Designing a minibinder against a bacterial ArsR/SmtB family transcription factor

The target is a bacterial metalloregulator of the ArsR/SmtB family of transcription factors.

Target sequence: MKDAVRLFKALGDPTRLRIVKLLERGELCVCQLTAALGMGQSRISRHLAVLKDAGLIEDRREGKWVHYRLRRRDAARAICSCYAGLDDDDAVRTDQRAARNARPLAPCPGHAHKPQL

Starting binder sequence: SPSARFKLILKLFRRLVKKYSKDGNPQKVHIKATKKLVKILPRKINGDDDDDDDDDDVDNDEEIQKLIRQLLQ

Backbone model:
Amino acid sequence: MKDAVRLFKALGDPTRLRIVKLLERGELCVCQLTAALGMGQSRISRHLAVLKDAGLIEDRREGKWVHYRLRRRDAARAICSCYAGLDDDDAVRTDQRAARNARPLAPCPGHAHKPQL
Amino acid sequence: SPSARFKLILKLFRRLVKKYSKDGNPQKVHIKATKKLVKILPRKINGDDDDDDDDDDVDNDEEIQKLIRQLLQ
Repeated sequence: MKDAVRLFKALGDPTRLRIVKLLERGELCVCQLTAALGMGQSRISRHLAVLKDAGLIEDRREGKWVHYRLRRRDAARAICSCYAGLDDDDAVRTDQRAARNARPLAPCPGHAHKPQL
Repeated sequence: SPSARFKLILKLFRRLVKKYSKDGNPQKVHIKATKKLVKILPRKINGDDDDDDDDDDVDNDEEIQKLIRQLLQ
């Protein structure tokens, strides 16, 4: 019961729910989430920390970039399935389209270039 | 199995979403259901006044109340 409460509580926020629906399509970095959601990086990073602490997402470091993805836990997958009614929601579809358009060459607000050397 | 109880919680959530489905757009409905569920689940709910719930449709839904009773055993 406490594990379910923690997982559901993390999804009791509109921004965190949008982030999770985006990550259902694959991993994203903060830059891509910022671009898709139209929010500042610090705000997005705060929400990602809440989702990570609840055990819904994990990070993967790649050089200087951090990617986020849904954890492959039965409990996390089952919780996310409860929100499948949002798959056809217009705002969710708009977010997913924006994230698709924000591939590595369409970075966070503030710049178009990944700083690779 | 992780959980007959965990599965009951998911069933309860889906019924809350269905009950609230006419209260607003889908994101608001799911957020409302999430917040209600989180309020119901803790076994140490201190029984304080819950008049703020303002949720007669849920209180009168027999299947929801049955699921709540099963979870609180």

Nothing here comes from a binding measurement; all structures and outcomes are predictions.

Trial 1. With P42E, the design is expected to be a stronger binder than the starting sequence. Pro42, in the binder's second helix, has no lasting contact with the target, whereas Glu42 rests against target Val5 and forms a salt bridge with target Lys9. The charge pairing probably contributes, and removing a proline may also steady the helix. Elsewhere, binder Leu10 and Ile45 gain target Ile79 and Lys2, respectively, while binder Ile9 leaves target Met1. This design becomes the running best.

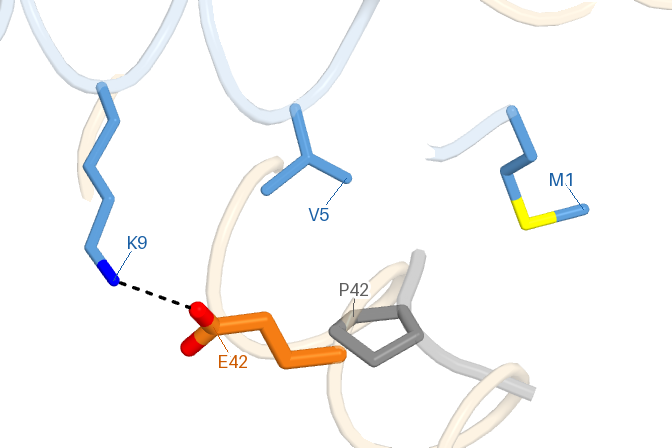
P42E beside target Met1, Val5 and Lys9, with the old side chain gray, the new one orange and target residues blue. Dashes in these pictures mark polar contacts in a single prediction; a bond that most other predictions lack is treated as absent in the text.

Trial 2. F6E/R14N/K35E/V38I underperforms the running best in silico and is discarded. Phe6, in the binder's first helix, covers target Ala4, Ala75, Ala78 and Ile79, of which Glu6 keeps only Ala78. Binder Leu10 also loses target Phe8. Binder positions 14 and 35 only graze the target to begin with, and Ile38 keeps the partners of Val38. A carboxylate beside a nonpolar patch may be costly, but no single mutation can be blamed.

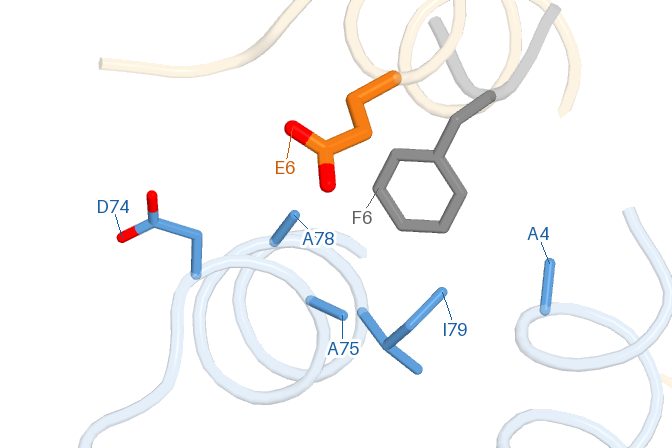
F6E with target Ala4, Asp74, Ala75, Ala78 and Ile79.

Trial 3. For I9M/F13D/I31L/L37Y, predicted affinity is much lower, and the running best stands. In the first helix, binder Phe13 lies against target Phe8, Cys82 and Tyr83, while Asp13 reaches only Cys82. Binder Met9 trades target Phe8 for Ile79, Leu31 loses target Leu17, and Tyr37 stays on target Phe8. The unmutated binder residues Phe6 and Leu10 also shed contacts. A plausible cause is that the set strips nonpolar cover from target Phe8 while placing a charge nearby.

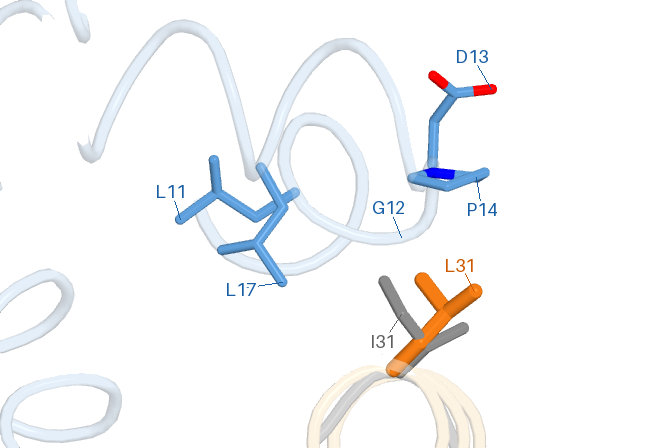
I31L with target Leu11, Gly12, Asp13, Pro14 and Leu17.

Trial 4. H30A/E42R/K44H/L71I leaves predicted affinity about the same and is not kept. In the second helix, binder Ala30 retains target Tyr83 but gives up Gly85 and Leu86. Binder Arg42 still meets target Val5, although it now sets a positive charge near target Lys9. Binder positions 44 and 71 largely withdraw from target Met1. The contacts do not explain why these losses are tolerated, and the result cautions against treating the salt bridge as essential.

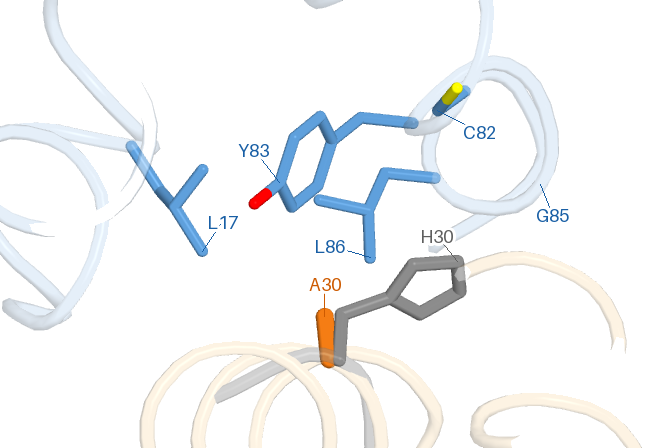
H30A with target Leu17, Cys82, Tyr83, Gly85 and Leu86.

Trial 5. F13L/P26V/K44L/I45Y is predicted to be harmless, but offers no gain and is not carried forward. Binder Leu13 touches target Phe8, Cys82 and Tyr83 as the phenylalanine does, suggesting that an aliphatic side chain can serve here. Binder Val26 settles on target Leu86, and Tyr45 adds a hydrogen bond to target Lys2. Possibly offsetting this, binder Leu44 leaves target Met1, and binder Phe6 and Ile9 both lose target Ala4.

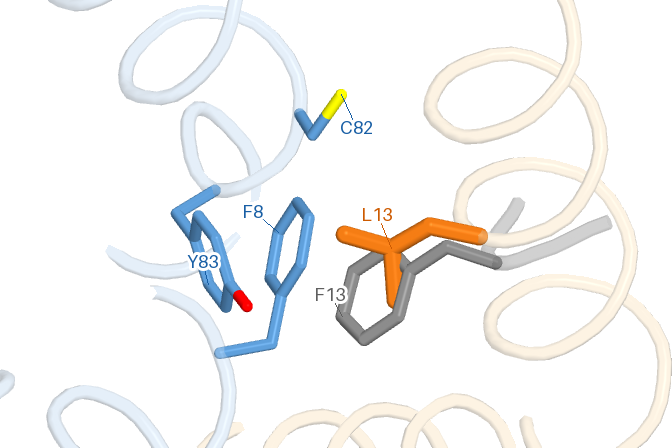
F13L with target Phe8, Cys82 and Tyr83.

Trial 6. R5K performs on a par with the running best in silico and is not adopted. Arginine and lysine at this first-helix position both lean on target Met1. Each is long, flexible and positively charged, which probably makes them interchangeable here.

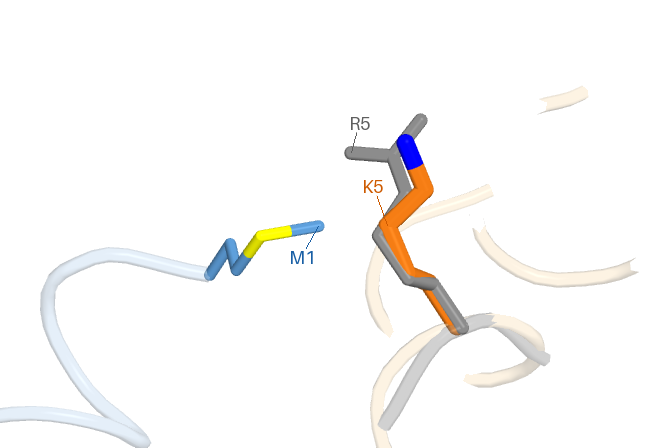
R5K with target Met1.

Trial 7. D55F is expected neither to help nor to hurt, so Asp55 stays. The position lies in a binder loop, and neither side chain makes sustained contact with the target. Added hydrophobic surface presumably offers little when it has no partner to be buried against.

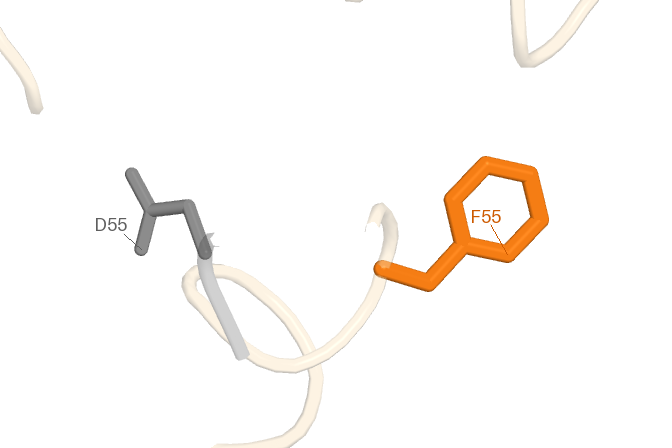
D55F, with the old binder laid onto the new pose and no target residue near enough to draw.

Trial 8. With V38I alone, predicted affinity is essentially unchanged, and the running best keeps Val38. Both branched side chains sit in the second helix against target Phe8 and Lys9, so the extra carbon finds no new partner. Binder Pro26 gains target Leu86 and Asp89, while binder Phe6 loses target Ala78. V38I by itself is therefore unlikely to account for the decline in trial 2.

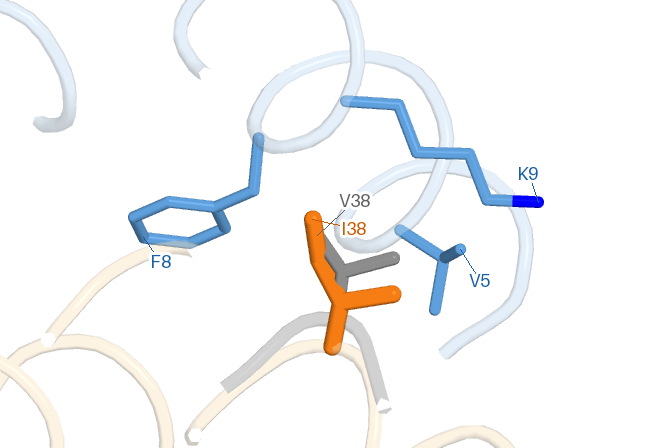
V38I with target Val5, Phe8 and Lys9.

Trial 9. L10F/F13G/I31V/L71A is predicted to be very harmful and is rejected. Lacking a side chain, binder Gly13 abandons target Phe8, Cys82 and Tyr83. Binder Ile31 spans target Gly12, Asp13, Pro14 and Leu17, but the shorter Val31 meets only Pro14. Binder Phe10 loses target Ile79, Ala71 merely brushes target Met1, and binder Phe6 loses most of its partners. Poorer packing along both helices is a likely cause, perhaps compounded by the low helix propensity of glycine.

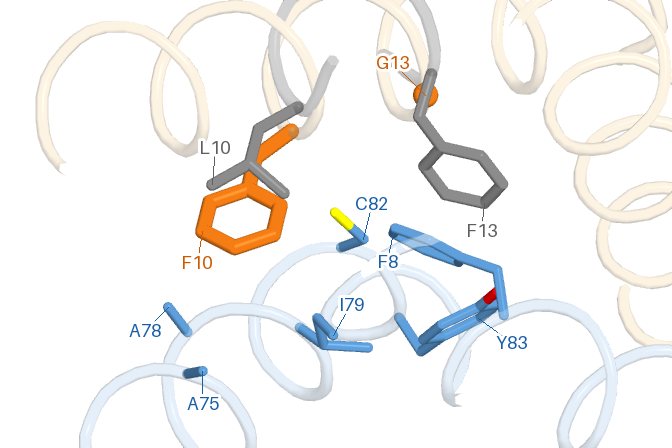
L10F and F13G with target Phe8, Ala75, Ala78, Ile79, Cys82 and Tyr83.

Trial 10. F6M is predicted to be neutral and is not retained. Binder Met6 holds on to target Ala4 and Ile79 but releases Ala75 and Ala78. Meanwhile, binder Gln27 picks up target Leu86, and binder Ile45 picks up target Val5. The aromatic ring at position 6 appears dispensable when a flexible nonpolar chain takes its place.

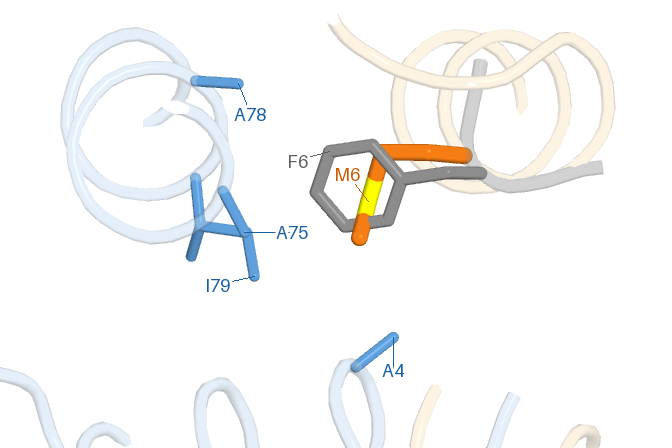
F6M with target Ala4, Ala75, Ala78 and Ile79.

Trial 11. The R5Q/L10F/T34A/L41V design is expected to be a weaker binder and is set aside. Thr34, in the binder's second helix, contacts target Phe8 and Gly12 and hydrogen-bonds to Tyr83; Ala34 loses the bond and only skims these residues. Binder Gln5 draws back from target Met1. Binder Phe10 and Val41 keep the partners of the leucines they replace, although binder Phe6 loses target Ala78 and Ile79. The missing threonine is a reasonable suspect, but its effect is not isolated.

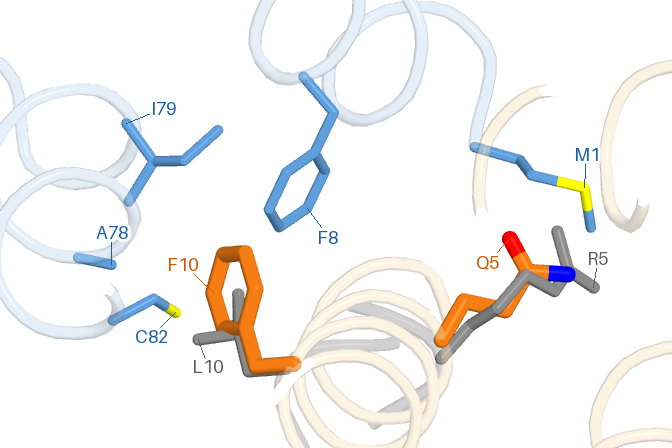
L10F and R5Q with target Met1, Phe8, Ala78, Ile79 and Cys82.

Trial 12. F6H makes no appreciable difference to predicted affinity, and the running best is unchanged. Binder His6 has no stable target contact, despite replacing a ring that covers target Ala4, Ala75, Ala78 and Ile79. That packing thus seems to contribute little. The decline in trial 2 more likely reflects the charge of Glu6 or the accompanying mutations.

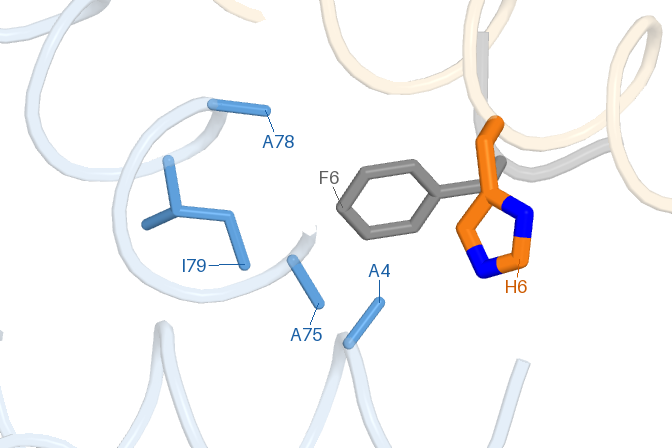
F6H with target Ala4, Ala75, Ala78 and Ile79.

Trial 13. F13M roughly matches the running best in silico and is not taken up. Binder Met13 preserves the contacts with target Phe8, Cys82 and Tyr83. Together with the leucine of trial 5, this suggests that the site asks for nonpolar bulk, with or without a ring.

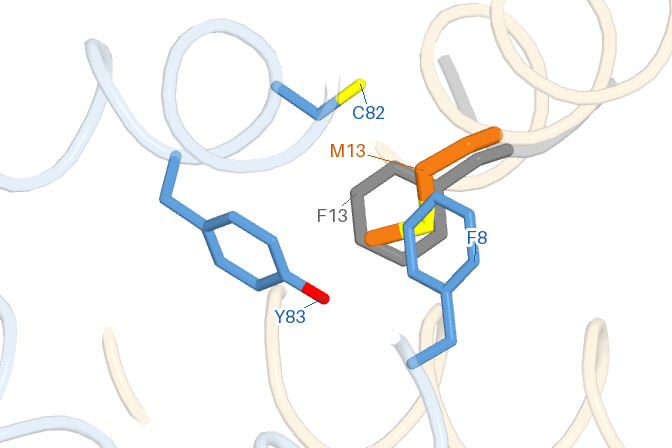
F13M with target Phe8, Cys82 and Tyr83.

Trial 14. For F6Y/Q27M/V38I/K44M, predicted affinity is higher, and all four mutations join P42E in the running best. Binder Gln27, in the second helix, offers only a hydrogen bond to target Asp89. Met27 bonds to that residue through the backbone and also nestles among target Pro14, Leu17 and Leu86. Binder Tyr6 exchanges target Ala78 and Ile79 for Leu7 and hydrogen-bonds to the backbone of target Ala75. Binder Ile38 and Met44 keep the existing partners, while Pro26 gains target Asp88 and Asp89. Filling the nonpolar patch at position 27 is an attractive explanation, though the credit belongs to the set.

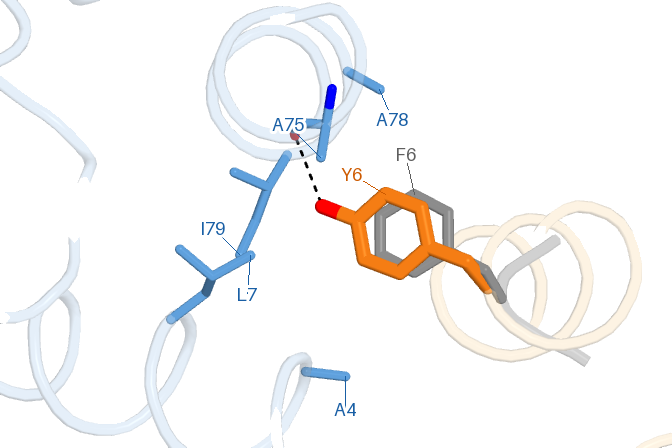
F6Y with target Ala4, Leu7, Ala75, Ala78 and Ile79.

Trial 15. F13N/R14W/H30T/I31L is expected to hurt and is dropped. Binder Asn13 keeps target Cys82 but loses Phe8 and Tyr83, as aspartate does in trial 3. Binder Trp14 leaves target Cys82, Thr30 loses target Gly85, and Leu31 keeps the partners of Ile31. The hydrogen bond from binder Tyr6 also disappears. The pattern again suggests that a small polar residue at position 13 suits the target's aromatic rings poorly, although the other mutations may contribute.

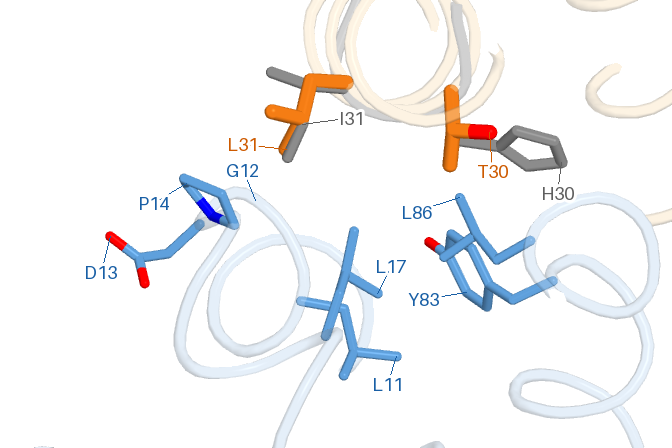
I31L and H30T with target Leu11, Gly12, Asp13, Pro14, Leu17, Tyr83 and Leu86.

Trial 16. L41M is predicted to be harmless but no help, so Leu41 remains. In the binder's second helix, the leucine touches target Met1 and Val5. Methionine extends to target Ala4 and Phe8 as well, while binder Met44 loses target Met1. The wider reach may be balanced by that loss or by the cost of ordering a flexible side chain.

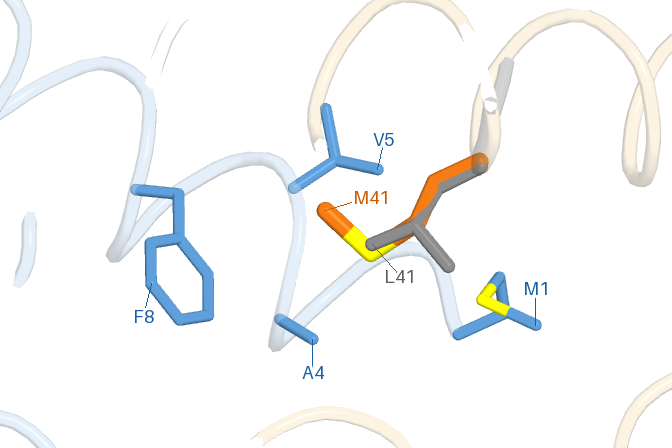
L41M with target Met1, Ala4, Val5 and Phe8.

Trial 17. Y6H/L10E/M27F/K35M underperforms in silico, leaving the running best in place. Leu10, in the binder's first helix, fits against target Phe8, Ala78, Ile79 and Cys82, whereas Glu10 retains only Cys82. Binder His6 disengages, and position 35 stays marginal. Binder Phe27 gains target Arg18 and Val92 but loses Pro14 and the hydrogen bond to Asp89. Because histidine at position 6 is tolerated in trial 12, suspicion falls more on the charge at nonpolar position 10 or the altered fit at position 27.

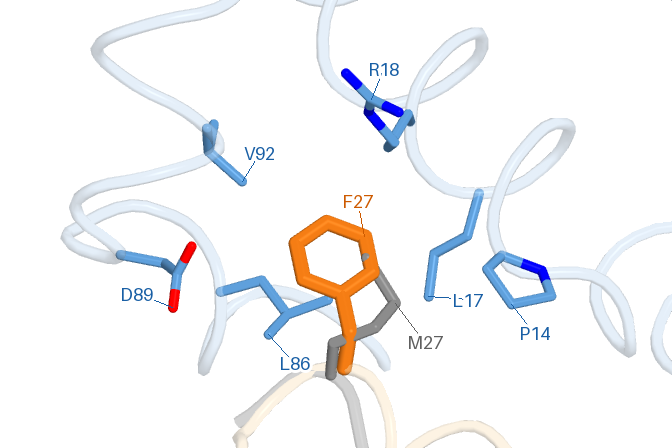
M27F with target Pro14, Leu17, Arg18, Leu86, Asp89 and Val92.

Trial 18. After Y6F, predicted affinity stays about level, and Tyr6 is kept. Binder Phe6 contacts target Ala4, Leu7 and Ala75 as the tyrosine does, lacking only the hydrogen bond. The hydroxyl therefore appears to add little, and the gain in trial 14 probably arises from the other mutations.

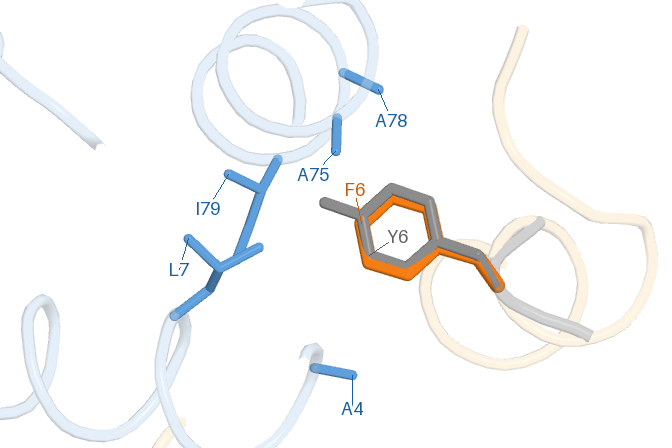
Y6F with target Ala4, Leu7, Ala75, Ala78 and Ile79.

The best design overall is that of trial 14, which carries F6Y/Q27M/V38I/P42E/K44M. It is expected to be a much stronger binder than the starting design, and its interface is predicted with confidence.

Final binder sequence: SPSARYKLILKLFRRLVKKYSKDGNPMKVHIKATKKLIKILERMINGDDDDDDDDDDVDNDEEIQKLIRQLLQ

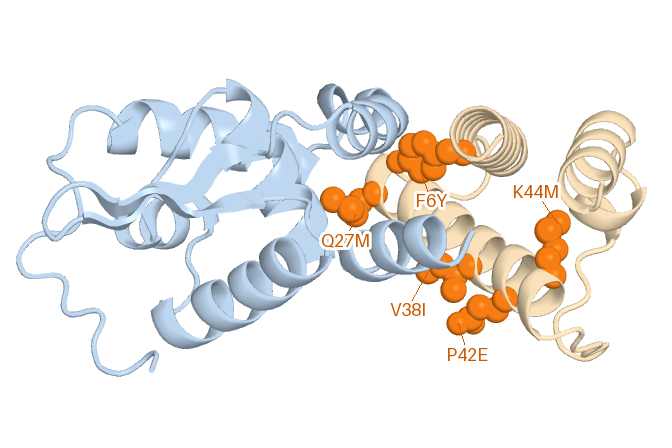
The final complex, with the target pale blue, the binder pale orange and the side chains that differ from the start as orange spheres.

The predictions favor a binder whose first two helices present a largely nonpolar face around target Phe8, Cys82 and Tyr83. At its center, they favor leucine at binder position 10, a bulky nonpolar residue such as phenylalanine, methionine or leucine at 13, and threonine at 34, hydrogen-bonded to target Tyr83. Binder Leu37 and either valine or isoleucine at 38 complete the cover of target Phe8. To one side, binder Ile31 and Met27 suit the patch around target Pro14 and Leu17. To the other, leucine or methionine at binder position 41 covers target Met1 and Val5, and glutamate is preferred to proline at 42, beside target Lys9. P42E is the only mutation predicted to be helpful on its own.

Binder positions 5, 6 and 55 tolerate the single substitutions tried. The predictions disfavor designs with acidic residues at binder positions 6 or 10, glycine or small polar residues at 13, or shortened side chains at 31 and 34, although each of these warnings rests on mutations made in combination.